# Recognition of bacterial RidA by an antibody Fv

The target was RidA, a bacterial enamine deaminase. The binding site lay near its N-terminus, across a strand, a short helix and neighboring loops.

Target sequence: MTNKHMEIVDWDDAPVELNHYPAGISVTGGKMIFLSGVTAAPAYHSHPHVAEEFDKMPQDMEGQTRAALEKVKKSLESVGGSMSDVVDTVWFLRDMTTQEEMRKVRREFFGDHRPSSTTVQIVRTATDPRCLIEIKVVAVVDA

Starting antibody Fv: VH: QVQLVQSGAEVKKPGASVKVSCKASGYDFDSYYMHWVRQAPGQGLEWMGYINPYSGSTKYNEKFKGKATMTSDTSASTAYMELSSLRSDDTAVYYCARGLGQKRFFGYWGQGTTVTVSS VL: DIVMTQSPSTLSASVGDRVTITCKASQSIYDALAWYQQKPGKAPKLLISDASTLQSGVPSRFSGSGSGTEFTLTISSLQPDDFATYFCQQHFTKLLTFGQGTKLEIK

Residues are numbered sequentially along each chain, not by an antibody convention. The target site was largely acidic, with E7 on the strand, D10, D12 and D13 in a loop, and E17 in the helix. K4 supplied a positive charge, and P15, V16 and L18 formed a nonpolar patch.

Every structure and outcome here was computed, and none was measured. Each step altered the best design so far, called the parent.

## 1. Heavy-chain S31E

Heavy-chain S31, in CDR-H1, only grazed target K4. For binding to the target, S31E was predicted to be detrimental. The variant could not be placed reliably, so it was unclear why an acid near a lysine did not help in this parent, which was kept.

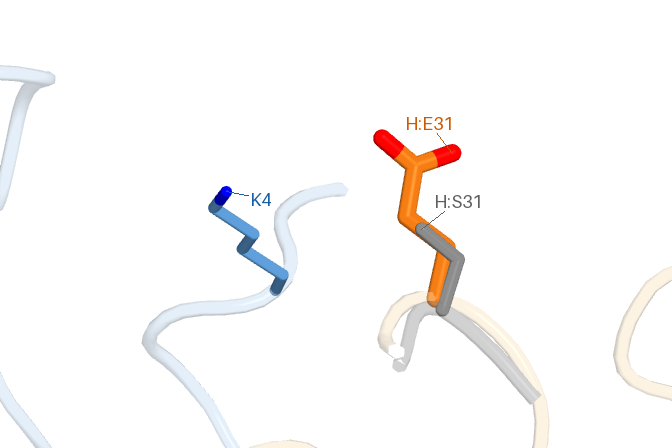
Heavy-chain S31E beside target K4, with the old side chain in gray, the new one in orange and the target residue in blue. Throughout, dashed lines are the polar contacts of just the one model drawn; a bond that most other predictions lack is treated as absent in the text.

## 2. Heavy-chain Y33V/Q102I

Heavy-chain Y33 in CDR-H1 lay against target E7 and hydrogen-bonded to it, while Q102 in CDR-H3 rested on target M1. The Y33V/Q102I variant was predicted to be a far weaker binder than the parent and was dropped. No dependable complex emerged. Loss of the tyrosine hydroxyl was a plausible cause, although the substitutions were not tested separately.

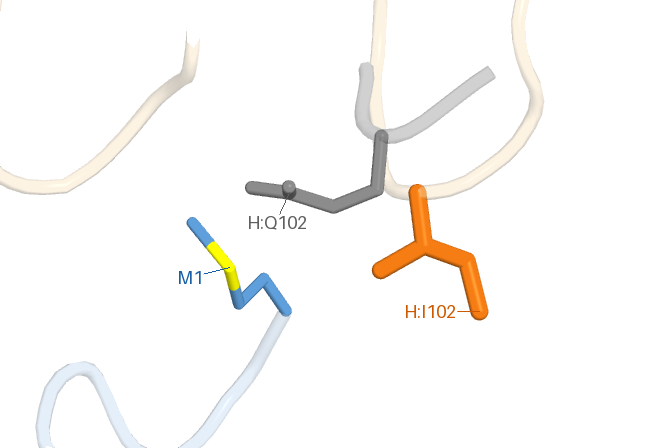
Heavy-chain Q102I beside target M1.

## 3. Heavy-chain Y33N/light-chain K94W

This step replaced heavy-chain Y33, a partner of target E7, and light-chain K94 in CDR-L3, which touched target D10 and D12 and hydrogen-bonded to the D10 backbone. The pair yielded a much looser predicted binder and was discarded. Its binding geometry was uncertain. Asparagine may have been too short to reach E7, and tryptophan removed a positive charge beside an acidic loop.

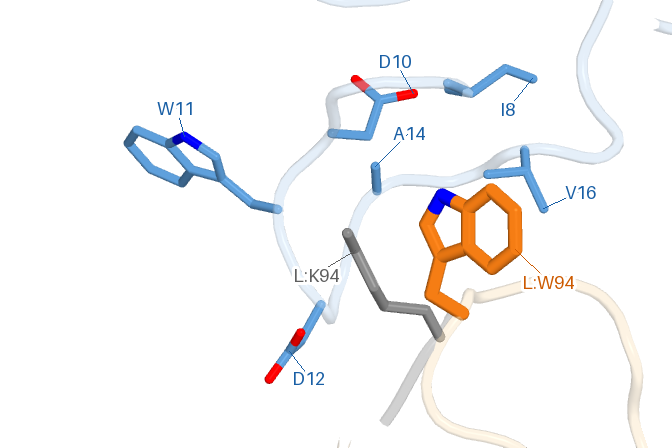
Light-chain K94W with target I8, D10, W11, D12, A14 and V16.

## 4. Heavy-chain N52K/light-chain T93M

Heavy-chain N52 in CDR-H2 contacted and hydrogen-bonded to target E7, and light-chain T93 in CDR-L3 sat against target D13. The predicted outcome for N52K/T93M was a loss, so the parent stood. Lysine might have seemed a good match for E7, but without a trustworthy structure neither substitution could be singled out.

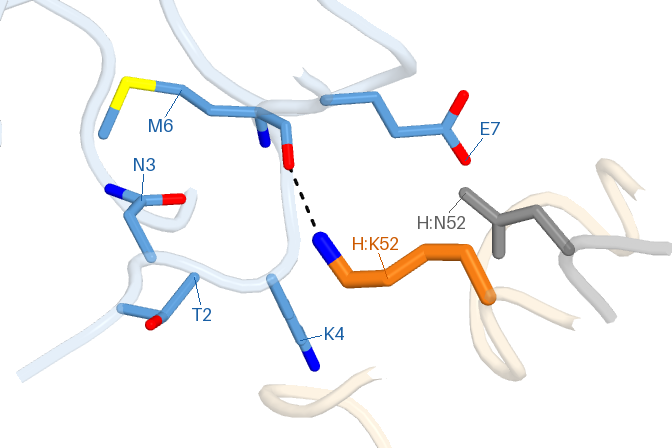
Heavy-chain N52K with target T2, N3, K4, M6 and E7.

## 5. Heavy-chain Y54Q

Heavy-chain Y54 in CDR-H2 nestled against target K4, H5 and T28 and hydrogen-bonded to H5. Y54Q was computed to be strongly detrimental to binding and was not kept. The new contacts were undefined, but a flexible amide probably could not replace the ring's broad packing surface.

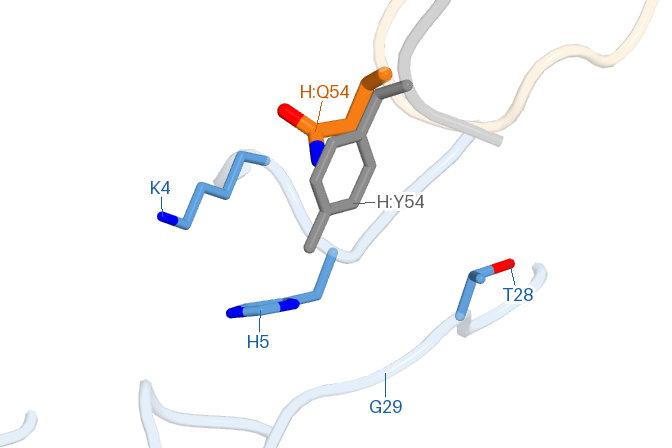
Heavy-chain Y54Q with target K4, H5, T28 and G29.

## 6. Light-chain T93I

Light-chain T93, the neighbor of target D13, was next changed alone. The T93I variant was predicted to bind more weakly than the parent, which remained in place. Modelling gave no secure arrangement. Isoleucine retains threonine's branching, so its extra bulk or missing hydroxyl may have suited the acidic loop poorly.

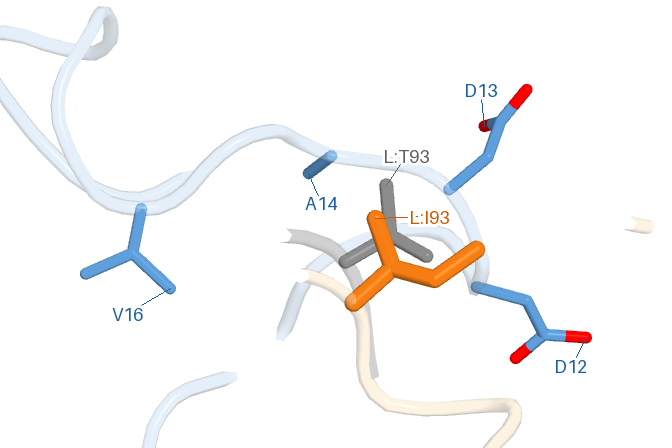
Light-chain T93I with target D12, D13, A14 and V16.

## 7. Heavy-chain S31I

Isoleucine replaced heavy-chain S31, at the fringe of target K4. The substitution yielded a looser predicted binder and was set aside. Its contacts could not be assigned, though a branched hydrocarbon may have been a poor fit for this polar edge.

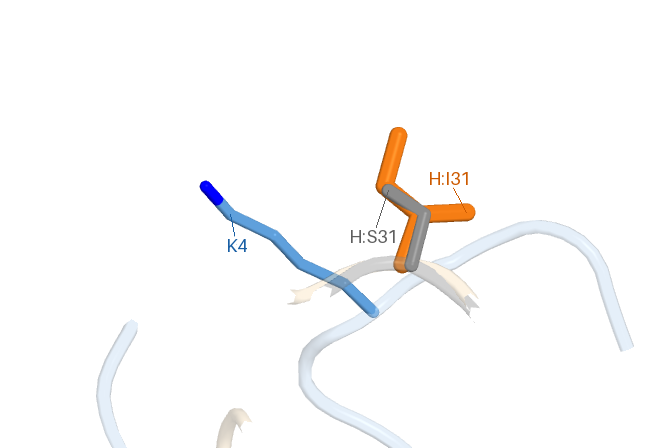
Heavy-chain S31I beside target K4.

## 8. Heavy-chain D30W/Q102Y

Heavy-chain D30 in CDR-H1 formed a salt bridge with target K4, and heavy-chain Q102 touched target M1. Relative to the parent, the computed result for D30W/Q102Y was a large loss, and the pair was dropped. No reliable binding mode was found. The missing charge or the bulk of either ring could have been responsible.

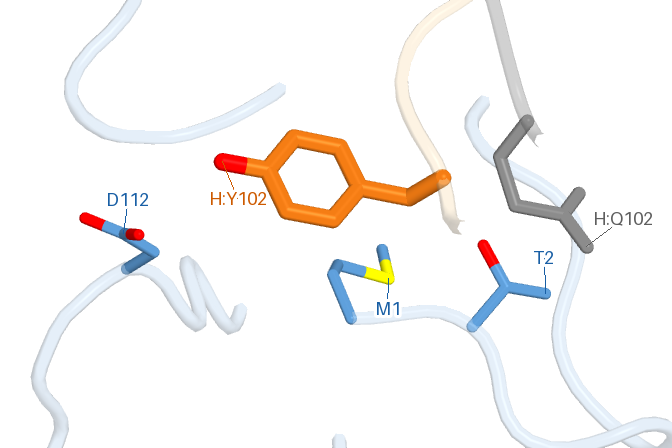
Heavy-chain Q102Y with target M1, T2 and D112.

## 9. Heavy-chain D30L/light-chain F92W

Heavy-chain D30, paired with target K4, was changed alongside light-chain F92 in CDR-L3, which covered target P15 and L18 and shared a backbone hydrogen bond with V16. D30L/F92W was predicted to be highly detrimental and was rejected. The complex was poorly defined. Leucine could not keep the salt bridge, and tryptophan may have crowded the nonpolar patch, but their effects were inseparable.

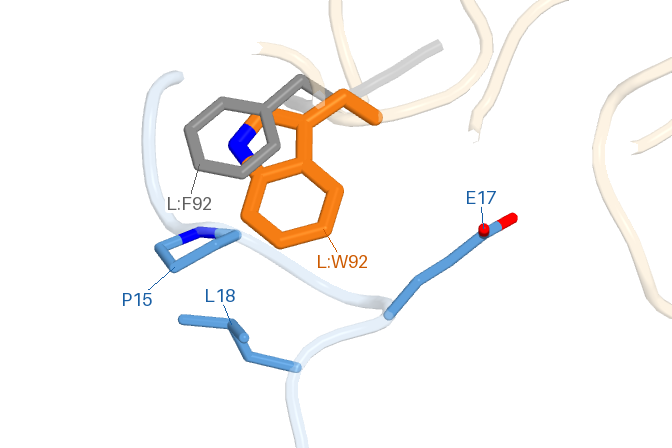
Light-chain F92W with target P15, E17 and L18.

## 10. Heavy-chain Y54W

A larger aromatic residue replaced heavy-chain Y54 against target K4, H5 and T28. The Y54W variant was modelled as a far weaker binder than the parent and was discarded. It too lacked a credible placement. Taken with Y54Q, this suggested that the site needed tyrosine's particular shape and hydrogen bonding, beyond polarity or aromaticity alone.

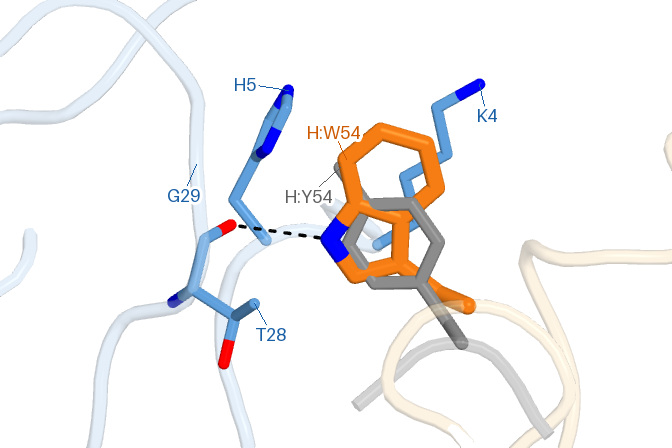
Heavy-chain Y54W with target K4, H5, T28 and G29.

## 11. Light-chain T93S

Serine at light-chain position 93 kept a hydroxyl near target D13 but removed a methyl group. T93S yielded a much looser predicted binder, and the parent was retained. No firm structure explained so large an effect. Since isoleucine had also lost ground, threonine's branching and hydroxyl may both have mattered.

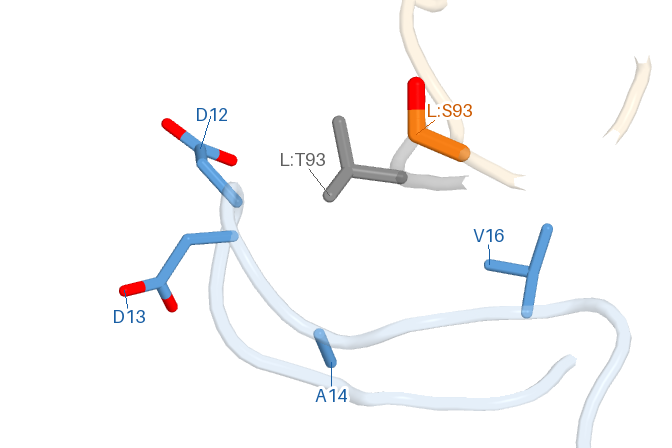
Light-chain T93S with target D12, D13, A14 and V16.

## 12. Heavy-chain N52Y/light-chain H91Y

Heavy-chain N52 hydrogen-bonded to target E7, whereas light-chain H91 in CDR-L3 only brushed target V16 and E17. The predicted binding outcome for N52Y/H91Y was a gain, and this variant became the parent.

Heavy-chain Y52 lay against target K4 and E7 and hydrogen-bonded to the K4 backbone, while light-chain Y91 settled against target E17. Light-chain K94 gained a backbone hydrogen bond with target D12, and light-chain D50 no longer sat near the like charge of E17. Heavy-chain Y33 lost its packing against E7 but kept its hydrogen bond. The larger rings probably filled space at the interface, though neither could be credited alone.

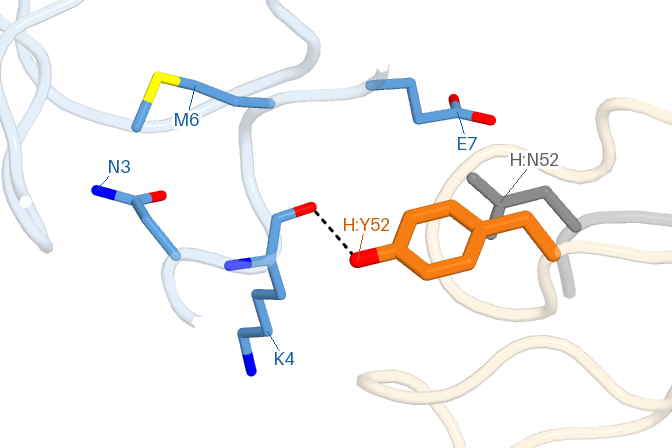
Heavy-chain N52Y with target N3, K4, M6 and E7.

## 13. Light-chain F92L

Light-chain F92 lay over target P15 and L18, with its backbone bonded to that of V16. For binding, F92L was predicted to be beneficial, and it was carried forward.

Leucine preserved those contacts and added a backbone hydrogen bond with target E17. Heavy-chain K103 in CDR-H3 gained a salt bridge to E17 and light-chain T93 reached target A14, although the backbone bond between light-chain K94 and target D12 disappeared. A smaller hydrophobic side chain may have let the loop approach the helix more closely.

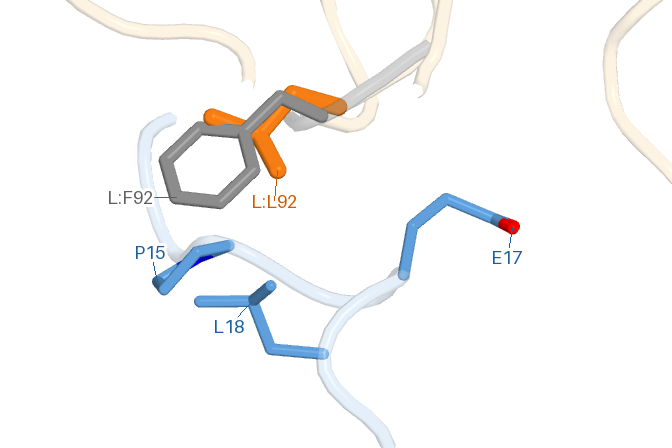
Light-chain F92L with target P15, E17 and L18.

## 14. Light-chain T93W

Light-chain T93 now touched target D13 and A14. The T93W variant was predicted to be a far weaker binder than the parent and was not adopted.

Tryptophan extended the contact to target P15. In the light chain, L92 gained packing against target E17 as A32 lost it, and K94 gained packing against target D12 as L95 lost it. These exchanges did not clearly explain the loss, but the result again suggested that threonine best supported the loop's shape.

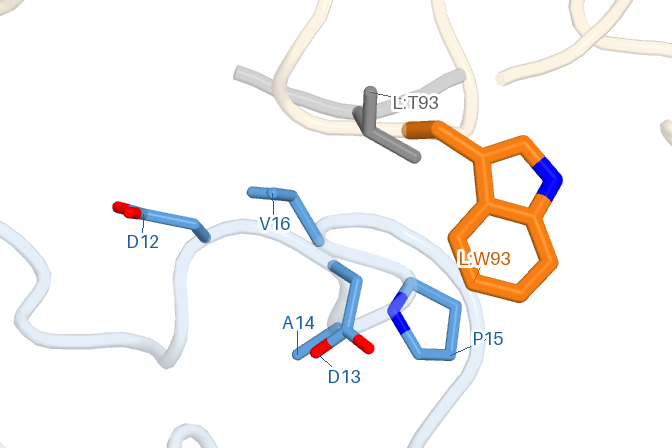
Light-chain T93W with target D12, D13, A14, P15 and V16.

## 15. Heavy-chain S31E

Heavy-chain S31 still made only glancing contact with target K4. Applied to this parent, S31E yielded a tighter predicted binder and was kept.

Glutamate packed against K4 without forming a salt bridge, and heavy-chain D30 lost its own bridge to that lysine. Light-chain K94 shifted its packing from target D10 to V16, and light-chain T93 released target A14. The same substitution had been unfavorable in step 1, so its value evidently depended on the intervening changes, perhaps because heavy-chain Y52 now helped position K4.

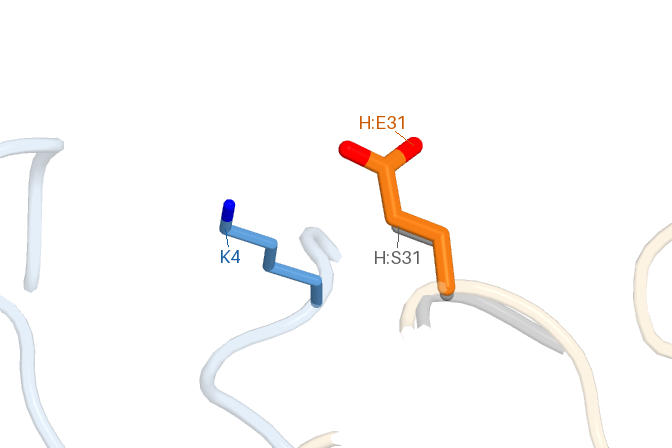
Heavy-chain S31E beside target K4.

## 16. Heavy-chain Y33K/light-chain L92F

Heavy-chain Y33 hydrogen-bonded to target E7, while light-chain L92 contacted target P15 and L18 and bonded to the V16 and E17 backbone. The computed outcome for Y33K/L92F was a large loss, leaving the parent unchanged.

Lysine found no stable target partner, despite the charge on E7. Phenylalanine kept leucine's contacts, but heavy-chain K103 lost its bridge to target E17 and heavy-chain R104 its contact with target V16. Light-chain D50, again close to E17 in the parent, was relieved of that repulsion. Both substitutions may have contributed, since one removed a hydrogen bond and the other reversed step 13.

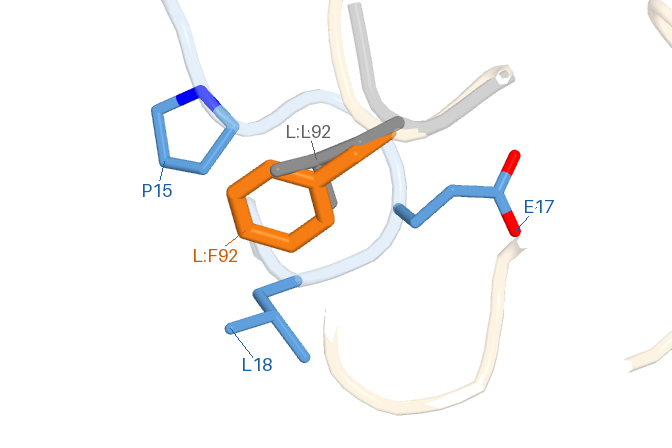
Light-chain L92F with target P15, E17 and L18.

## The final design and the target's preferences

The best design came from step 15 and combined heavy-chain S31E/N52Y with light-chain H91Y/F92L. It was predicted to bind far better than the starting Fv, through a confidently modelled interface.

Final sequence: VH: QVQLVQSGAEVKKPGASVKVSCKASGYDFDEYYMHWVRQAPGQGLEWMGYIYPYSGSTKYNEKFKGKATMTSDTSASTAYMELSSLRSDDTAVYYCARGLGQKRFFGYWGQGTTVTVSS VL: DIVMTQSPSTLSASVGDRVTITCKASQSIYDALAWYQQKPGKAPKLLISDASTLQSGVPSRFSGSGSGTEFTLTISSLQPDDFATYFCQQYLTKLLTFGQGTKLEIK

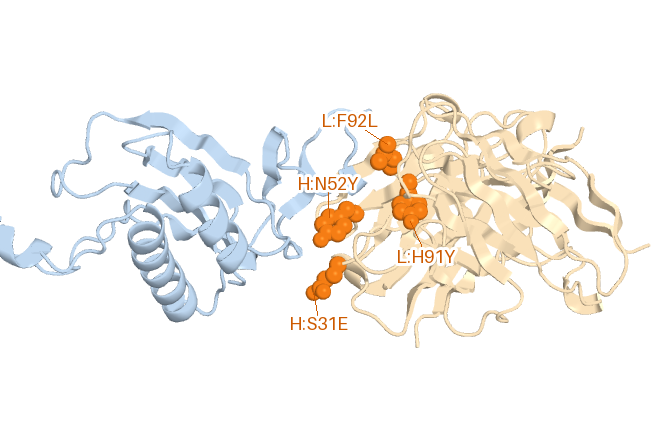
The whole final complex, with the target in pale blue, the binder in pale orange and the side chains that differ from the start as orange spheres.

In the heavy chain, the predictions favored tyrosines that both packed and hydrogen-bonded: Y52 at target K4 and E7, and Y54 at target K4, H5 and T28. The hydroxyls of heavy-chain Y33, S55 and S57 converged on target E7, while heavy-chain K59 and K103 paired with target D12 and E17, respectively. Heavy-chain E31 helped only in the later background.

In the light chain, they favored leucine over phenylalanine at position 92, covering target P15 and L18 while the backbone bonded to the helix. They also favored threonine at 93, beside target D13. Light-chain Y91, adopted together with heavy-chain Y52, lay against target E17, and light-chain K94 hydrogen-bonded to the backbone of target I8 and D10.

The predictions argued against replacing heavy-chain Y54 or light-chain T93, even with similar residues. Less directly, the paired substitutions cautioned against removing heavy-chain Y33, making heavy-chain D30 hydrophobic, or placing tryptophan at light-chain 92 or 94. Neither added bulk nor complementary charge was enough by itself, and each appeared to help only where the surrounding loops could accommodate it.